# Mutational analysis of a minibinder against a cyanobacterial nucleotidyltransferase

The target was a nucleotidyltransferase from Cyanophyceae, or possibly one domain of it.

Target sequence: MSSRSWQLRVQDILERIDAISELVIEVSFEDVQNNISLTKAILFDLLVIGEASANIDELIRQKYPEIPWRDIISMRNLVIHEYFRVSLEILWDTVKNDLPTLKQQLQNLLEKESQSSQ

Starting binder sequence: DEDEEDVEEFEEKLRELIDLIERYFRRLAAGKDDEETKRLKREIRQKMRELKKMIEEIKDPEVKERFQSRWGLFFKVAKIFFGDEEFQ

In silico complex, binder last:
């Protein structure tokens, strides 16, 4: 039964990555710099990703060490404690370059766990 | 088991809260600060209160503490991002 809980967390993460991708489709870095509400929407989704990752069983996280769990989980603290100190360049790089890789890594995790659970 | 049912209900309500907050920010990002956006903010506040009450009824202290930490995260987000001084 614990596997169902972590699977829901992984699905939550994938949904938030897709939400960010949709939010920034046809959006430039200049658009993010000029729209604080858009920045808040992205930061909130990143915070949700970090929170969901923290609630995935440690055994699962240890099984997939290629996924940078510590960095993902720490995004919660970035949003809460350093909102006005967030580098928009780092935020943008995360969205454009890191999230697509994370999505593929999590999809692979779900596929492999589905095969071994059967 | 009552704790398993409480856990599932809390998780569902938390997901609903997250969806409400995300919709609120998306409307603001689109420049829509209207009555619908104000309604979402009120609904978020109400959902936060509902979750807090659910946590108070959890009997397992480790589950209760974990849910208090998760709820507190989103409460802090609401205070930081909404600028609502009366947001509890």
């Amino acid at each position: 039964m614990s596997s169902r809980s972590w699977q829901l967390r992984v699905q939550d993460i994938l949904e938030r990555i897709d939400a960010i991708s949709e939010l920034v489709i046809e959006v430039s870095f200049e658009d993010v710099q000029n729209n604080i509400s858009l920045t808040k929407a992205i930061l909130f989704d990143l915070l949700v990703i970090g929170e969901a990752s923290a609630n995935i069983d440690e055994l699962i996280r240890q099984k997939y060490p290629e996924i940078p769990w510590r960095d993902i989980i720490s995004m919660r603290n970035l949003v809460i404690h350093e909102y006005f100190r967030v580098s928009l360049e780092i935020l943008w790089d995360t969205v454009k370059n890191d999230l697509p890789t994370l999505k593929q890594q999590l999809q692979n995790l779900l596929e492999k766990e589905s095969q071994s659970s059967q | 088991d009552e704790d398993e049912e409480d856990v599932e209900e809390f998780e569902e309500k938390l997901r609903e809260l997250i969806d409400l907050i995300e919709r609120y920010f998306r409307r603001l990002a689109a420049g829509k600060d209207d009555e619908e956006t104000k309604r979402l903010k009120r609904e978020i506040r109400q959902k936060m209160r509902e979750l807090k009450k659910m946590i108070e009824e959890i009997k397992d202290p480790e589950v209760k503490e974990r849910f208090q930490s998760r709820w507190g995260l989103f409460f802090k987000v609401a205070k930081i991002f909404f600028g609502d001084e009366e947001f509890q």

Every structure and binding outcome reported here was computationally predicted rather than measured.

1. The first step combined the binder mutations I21V, F25A, R26K and R70K. Ile21 and Phe25 had rested against target Phe44, Arg26 had hydrogen-bonded to the backbone of target Ala19, and Arg70 had paired with target Glu51. The predicted outcome for engagement of the target was a large loss, and the starting design was kept. No reliable bound arrangement emerged. Removing the Phe25 ring may have left a cavity, although no mutation was tested alone.

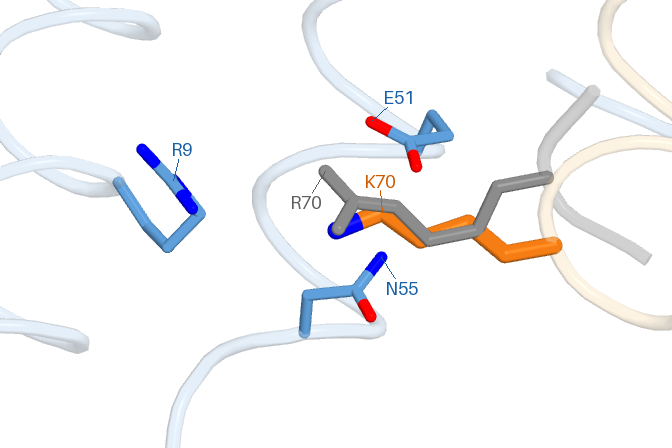
Binder mutation R70K, overlaid on the earlier pose, with the old side chain gray, the new one orange, and target Arg9, Glu51 and Asn55 blue. Here and below, any dashes link polar atoms that lie close in one sampled model; some don't hold up in repeat predictions, and the text doesn't count them.

2. E11K, E22K and F74Y altered binder Glu11, which formed a salt bridge with target Arg9, Glu22, which lay near target Asp45, and Phe74, which contacted target Phe44 and Leu47. Grafting them onto the starting design greatly loosened its modelled grip, and they were discarded. The binder could not be placed with confidence. Repulsion from Arg9 or burial of the tyrosine hydroxyl may have contributed.

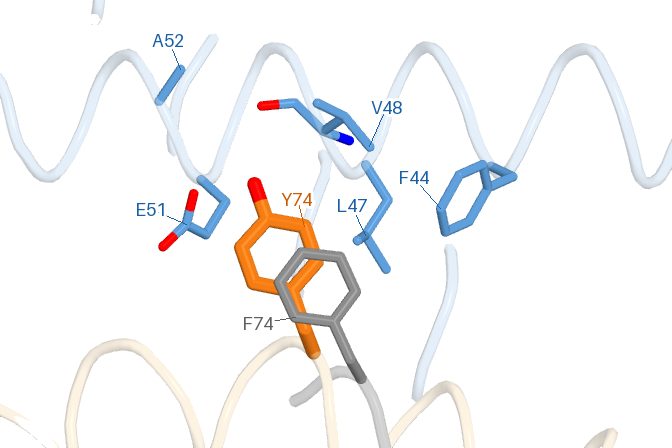
F74Y overlaid on the earlier pose, with target Phe44, Leu47, Val48 and Glu51.

3. D19S and L28M replaced binder Asp19, the salt-bridge partner of target Arg16, and Leu28, which grazed target Ser37. The pair seemed to enhance predicted affinity and was carried forward. Ser19 made no persistent contact and Met28 still only brushed Ser37, so neither explained the gain directly. Target Arg16 now paired with binder Glu22, and target Asp45 with binder Arg26, possibly a better arrangement of charges.

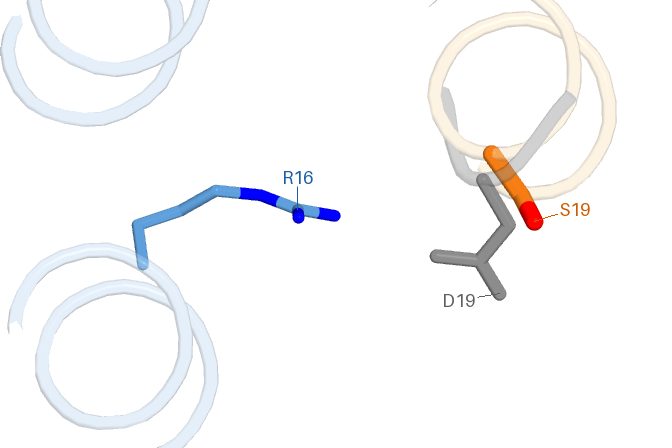
D19S beside target Arg16.

4. I21K and A29D changed binder Ile21, next to target Phe44, and Ala29, which sat against target Ser37 and Leu38 while its backbone hydrogen-bonded to target Asn35. Once they were introduced, the computed interaction weakened sharply, and both were dropped. No dependable complex was obtained, plausibly because charged groups are costly to strip of water at closely packed sites.

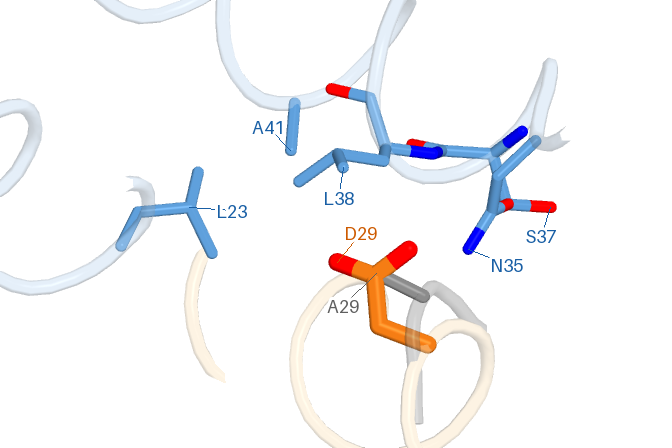
A29D overlaid on the earlier pose, with target Asn35, Ser37 and Leu38.

5. I21L, E22P and R66H affected binder Ile21 on target Phe44, Glu22 opposite target Arg16, and Arg66, which skimmed target Met1 and Asn55. Introducing them gave a steep decline in predicted binding, leaving the step 3 design in place. The binding mode was uncertain. Proline cannot form the salt bridge and probably distorted the first helix.

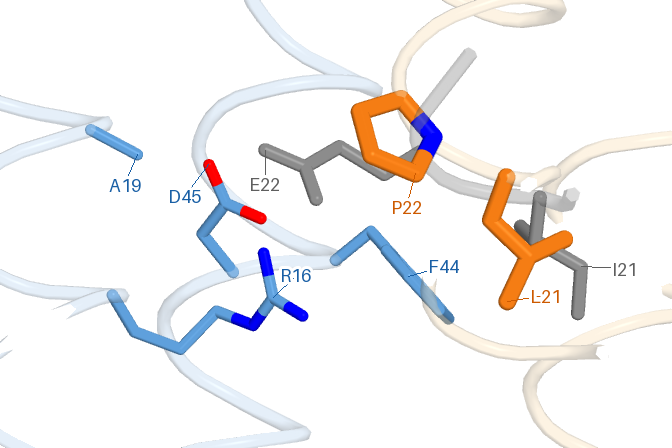
E22P and I21L overlaid on the earlier pose, with target Arg16, Phe44 and Asp45.

6. E11Q, F25Y, R26G and F81L came next. The original residues had respectively contacted target Arg9; Lys40, Ala41 and Phe44; Ala19, Leu23 and Asp45; and Lys40 and Val79. This variant was predicted to underperform the best design so far by a wide margin and was set aside. Its placement was unreliable, perhaps because it gave up salt bridges while glycine destabilized the helix.

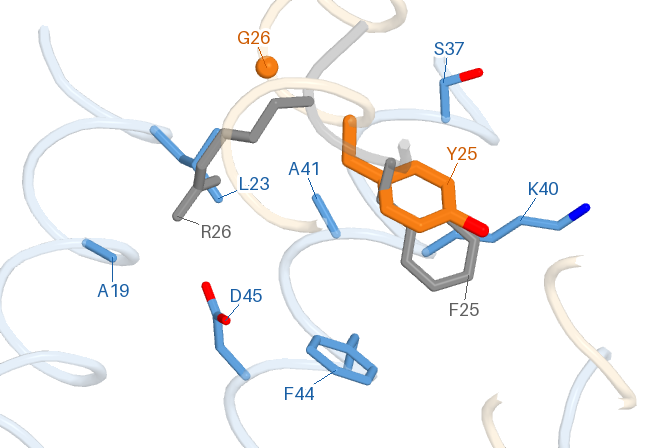
F25Y and R26G with target Leu23, Lys40, Phe44 and Asp45.

7. R15P, I21L, F74Q and F81V replaced binder Arg15, by then without a stable partner, Ile21 and Phe74, both against target Phe44, and Phe81, against target Lys40 and Val79. The computed outcome for engagement was a severe loss, and none was retained. No convincing pose was found. A proline within the helix and the removal of aromatic surface were both plausible causes.

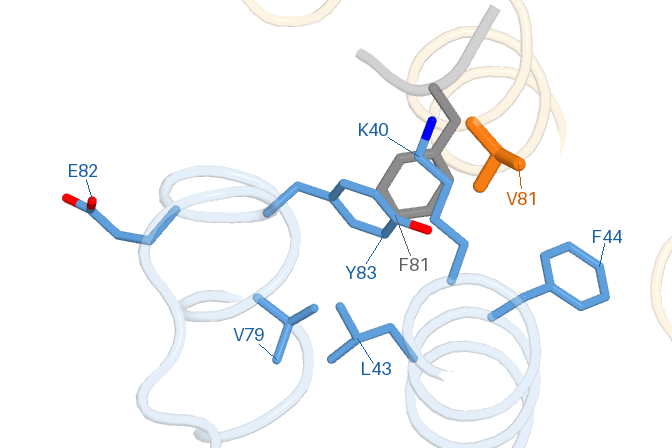
F81V with target Lys40, Val79 and Tyr83.

8. R26K and E62K changed binder Arg26, which engaged the target's Ala19 backbone, Leu23 and Asp45, and binder Glu62, which had no lasting contact. Adding them to the best design so far loosened its predicted grip, so they were rejected. Lys26 exchanged the arginine's contacts for a salt bridge with the target's Glu22, while Lys62 remained unengaged. This suggested that arginine's broad guanidinium group supplied more than charge, though an effect of E62K was not excluded.

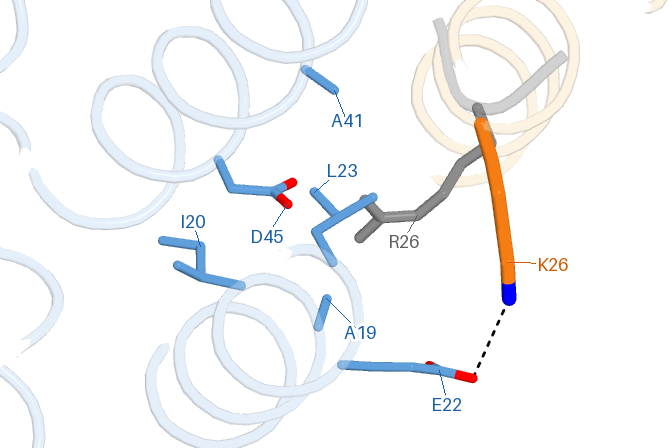
R26K with target Ala19, Glu22, Leu23 and Asp45.

9. V7H, I18M, A29S and V77I involved binder Val7, which lacked a regular contact, Ile18 on target Phe44 and Val48, Ala29 on target Ser37 and Leu38, and Val77 on target Phe44 and Leu47. The set seemed to diminish modelled affinity greatly and was abandoned. The complex was poorly defined. Even modest changes of shape may have disturbed these closely fitted positions.

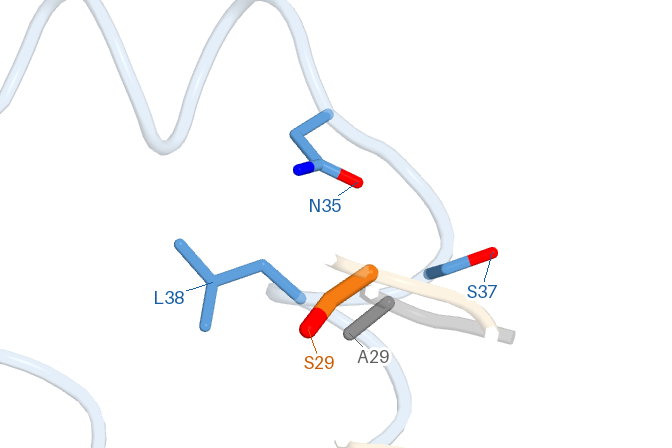
A29S with target Asn35, Ser37 and Leu38.

10. E11Y, R15H, A29L and I80P altered binder Glu11, paired with target Arg9, the unpartnered Arg15, Ala29 beside target Leu38, and Ile80 against target Val79 and Tyr83. Once they were made, the predicted interaction weakened drastically, and the step 3 design stood. No trustworthy pose resulted. Leucine may have crowded the alanine site, and proline may have disrupted the third helix.

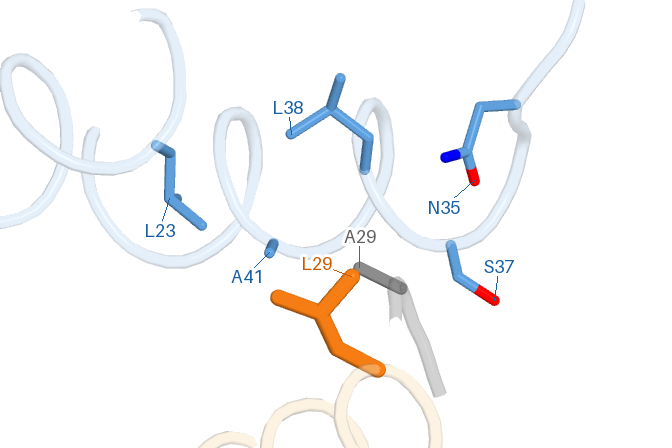
A29L with target Leu23, Ser37 and Leu38.

11. E8H, E11S, R70K and F74V replaced binder Glu8, which had no consistent contact, Glu11 and Arg70, bridged to target Arg9 and Glu51 respectively, and Phe74, which lay on target Phe44, Leu47 and Glu51. Introducing them produced a large decline in computed binding, and they were not kept. The binder's position was unresolved. Valine probably could not fill the space vacated by the ring, and serine could not preserve the ion pair.

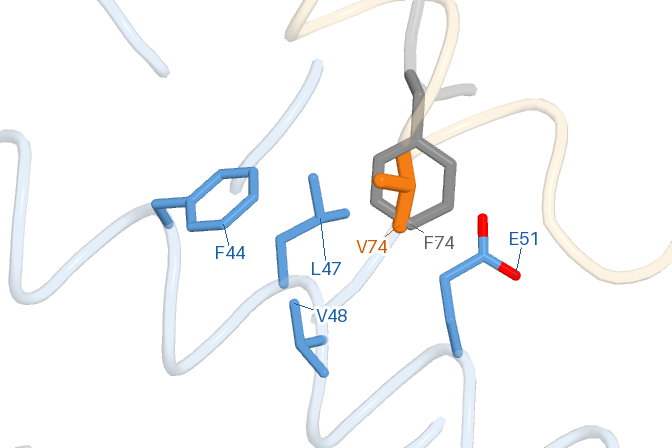
F74V with target Phe44, Leu47, Val48 and Glu51.

12. E8S, E11Y, I18W and I21Y changed the binder's unengaged Glu8, Glu11 opposite target Arg9, and the isoleucines resting on target Phe44. The resulting binder fell far short of the best design so far in predicted binding and was discarded. It adopted no well-supported pose, possibly because two bulky rings overfilled the space around Phe44.

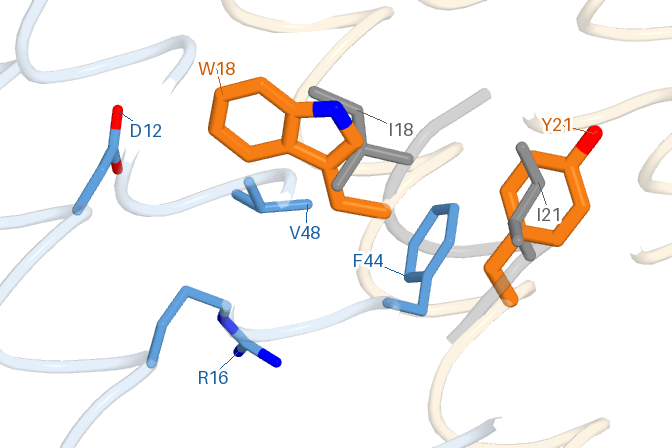
I18W and I21Y with target Asp12, Arg16, Phe44 and Val48.

13. E8F, I18Y and I80F substituted binder Glu8, still without a partner, Ile18 on target Phe44 and Val48, and Ile80 on target Val79 and Tyr83. The modelled outcome was a large loss of engagement, and the mutations were dropped. Phe8 stayed free, Tyr18 kept the same neighbours, and Phe80 met target Lys40, Leu43 and Tyr83. The binder shifted, however, and its Arg26 lost target Ala19 and Leu23. The larger rings may have displaced it.

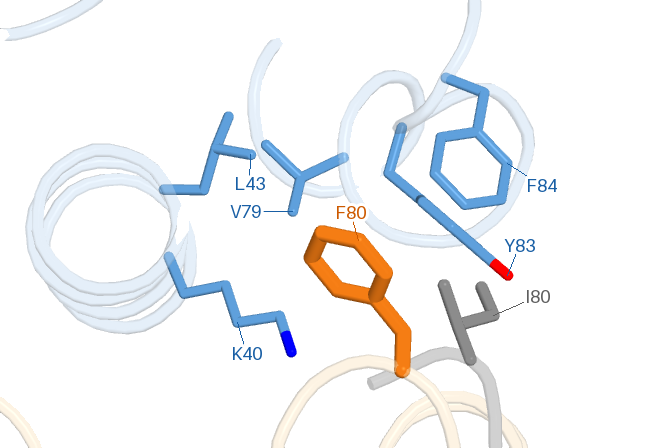
I80F with target Lys40, Leu43, Val79 and Tyr83.

14. I21M, F81H and E86D changed binder Ile21 on target Phe44, Phe81 on target Lys40 and Val79, and Glu86, a loop residue without stable contacts. Grafting them onto the best design so far greatly improved its predicted grip, and all three were carried forward. Met21 stayed on Phe44, His81 stayed on Lys40 and Asp86 remained free, while binder Val77 lost target Leu47. Flexible methionine may have fitted the ring better, or histidine may have suited a partly polar site, but the contacts did not establish why the gain was so large.

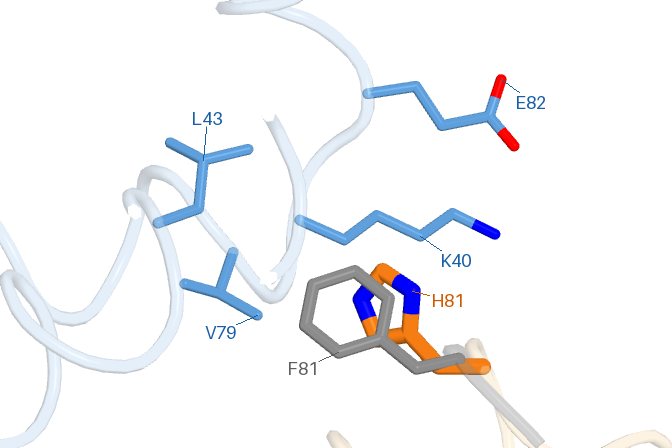
F81H with target Lys40, Leu43, Val79 and Glu82.

15. D1S, E2Q, I44T and R66D all replaced binder residues with no sustained target contact. Together they appeared to enhance computed affinity and were retained. The new residues were equally unengaged, and binder Leu73 lost its contact with target Glu51. The contacts did not account for the improvement, which may have been indirect.

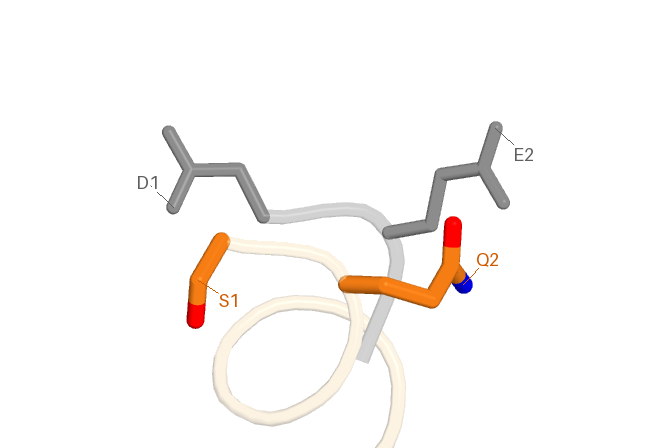
D1S and E2Q, with no target residue near enough to be drawn.

16. L14F, E22N, L73V and I80K altered binder Leu14, which grazed target Glu51, Glu22, paired with target Arg16, Leu73 on target Leu47 and Arg76, and Ile80 on the target's own Ile80. Once they were introduced, the predicted interaction weakened greatly, and they were rejected. Phe14 remained marginal, Asn22 hydrogen-bonded to target Arg16 and Asp45, Val73 touched target Leu47 and Ile80, and Lys80 scarcely reached the target. Losing the salt bridge and the nonpolar contact at binder position 80 may have outweighed the new hydrogen bonds.

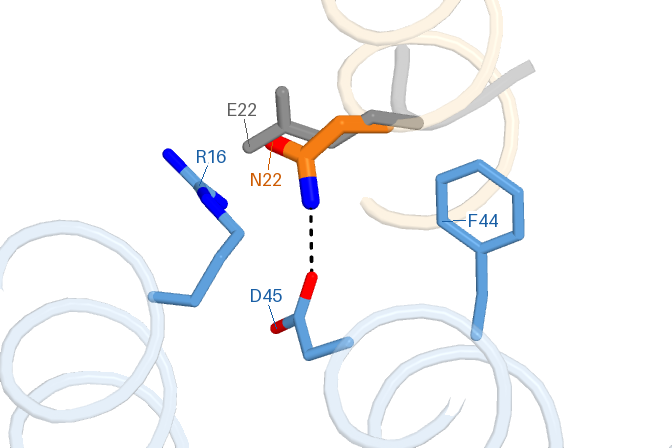
E22N with target Arg16, Phe44 and Asp45.

The best design overall came from step 15 and was predicted to bind far better than the start, with a confidently modelled interface. It carried D1S, E2Q, D19S, I21M, L28M, I44T, R66D, F81H and E86D.

Final binder sequence: SQDEEDVEEFEEKLRELISLMERYFRRMAAGKDDEETKRLKRETRQKMRELKKMIEEIKDPEVKEDFQSRWGLFFKVAKIHFGDEDFQ

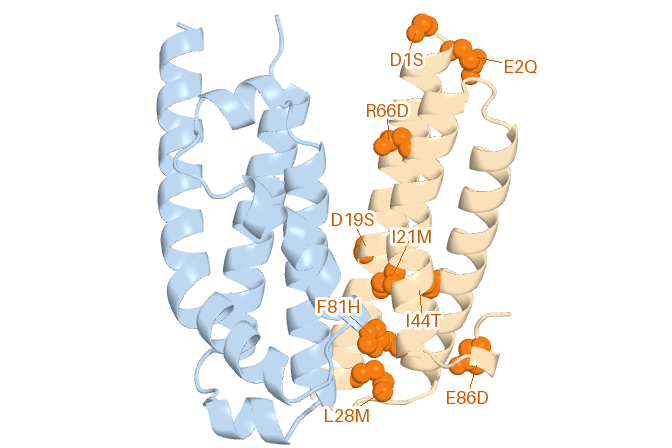
The final complex, with the target pale blue, the binder pale orange and side chains differing from the start as orange spheres.

Because mutations were always combined, the preferences of individual positions remained inferences. The predictions favored a nonpolar cluster around target Phe44, formed by binder Ile18, Met21, Phe25 and Phe74. Aliphatic residues at binder positions 73, 77 and 80 extended it over target Leu47, Val79 and Ile80, and a small Ala29 fitted against target Leu38. Binder His81 lay against target Lys40 and Tyr83 in the final model and hydrogen-bonded to the backbone of target Val79. Around this core, the predictions favored binder Glu11, Glu22, Arg26 and Arg70, paired respectively with target Arg9, Arg16, Asp45 and Glu51. They disfavored combinations that put proline in the contact helices, exchanged these arginines for lysine, replaced Phe25 or Phe74, enlarged Ala29, or brought aromatic rings to binder positions 18, 21 or 80 or lysine to 21 or 80.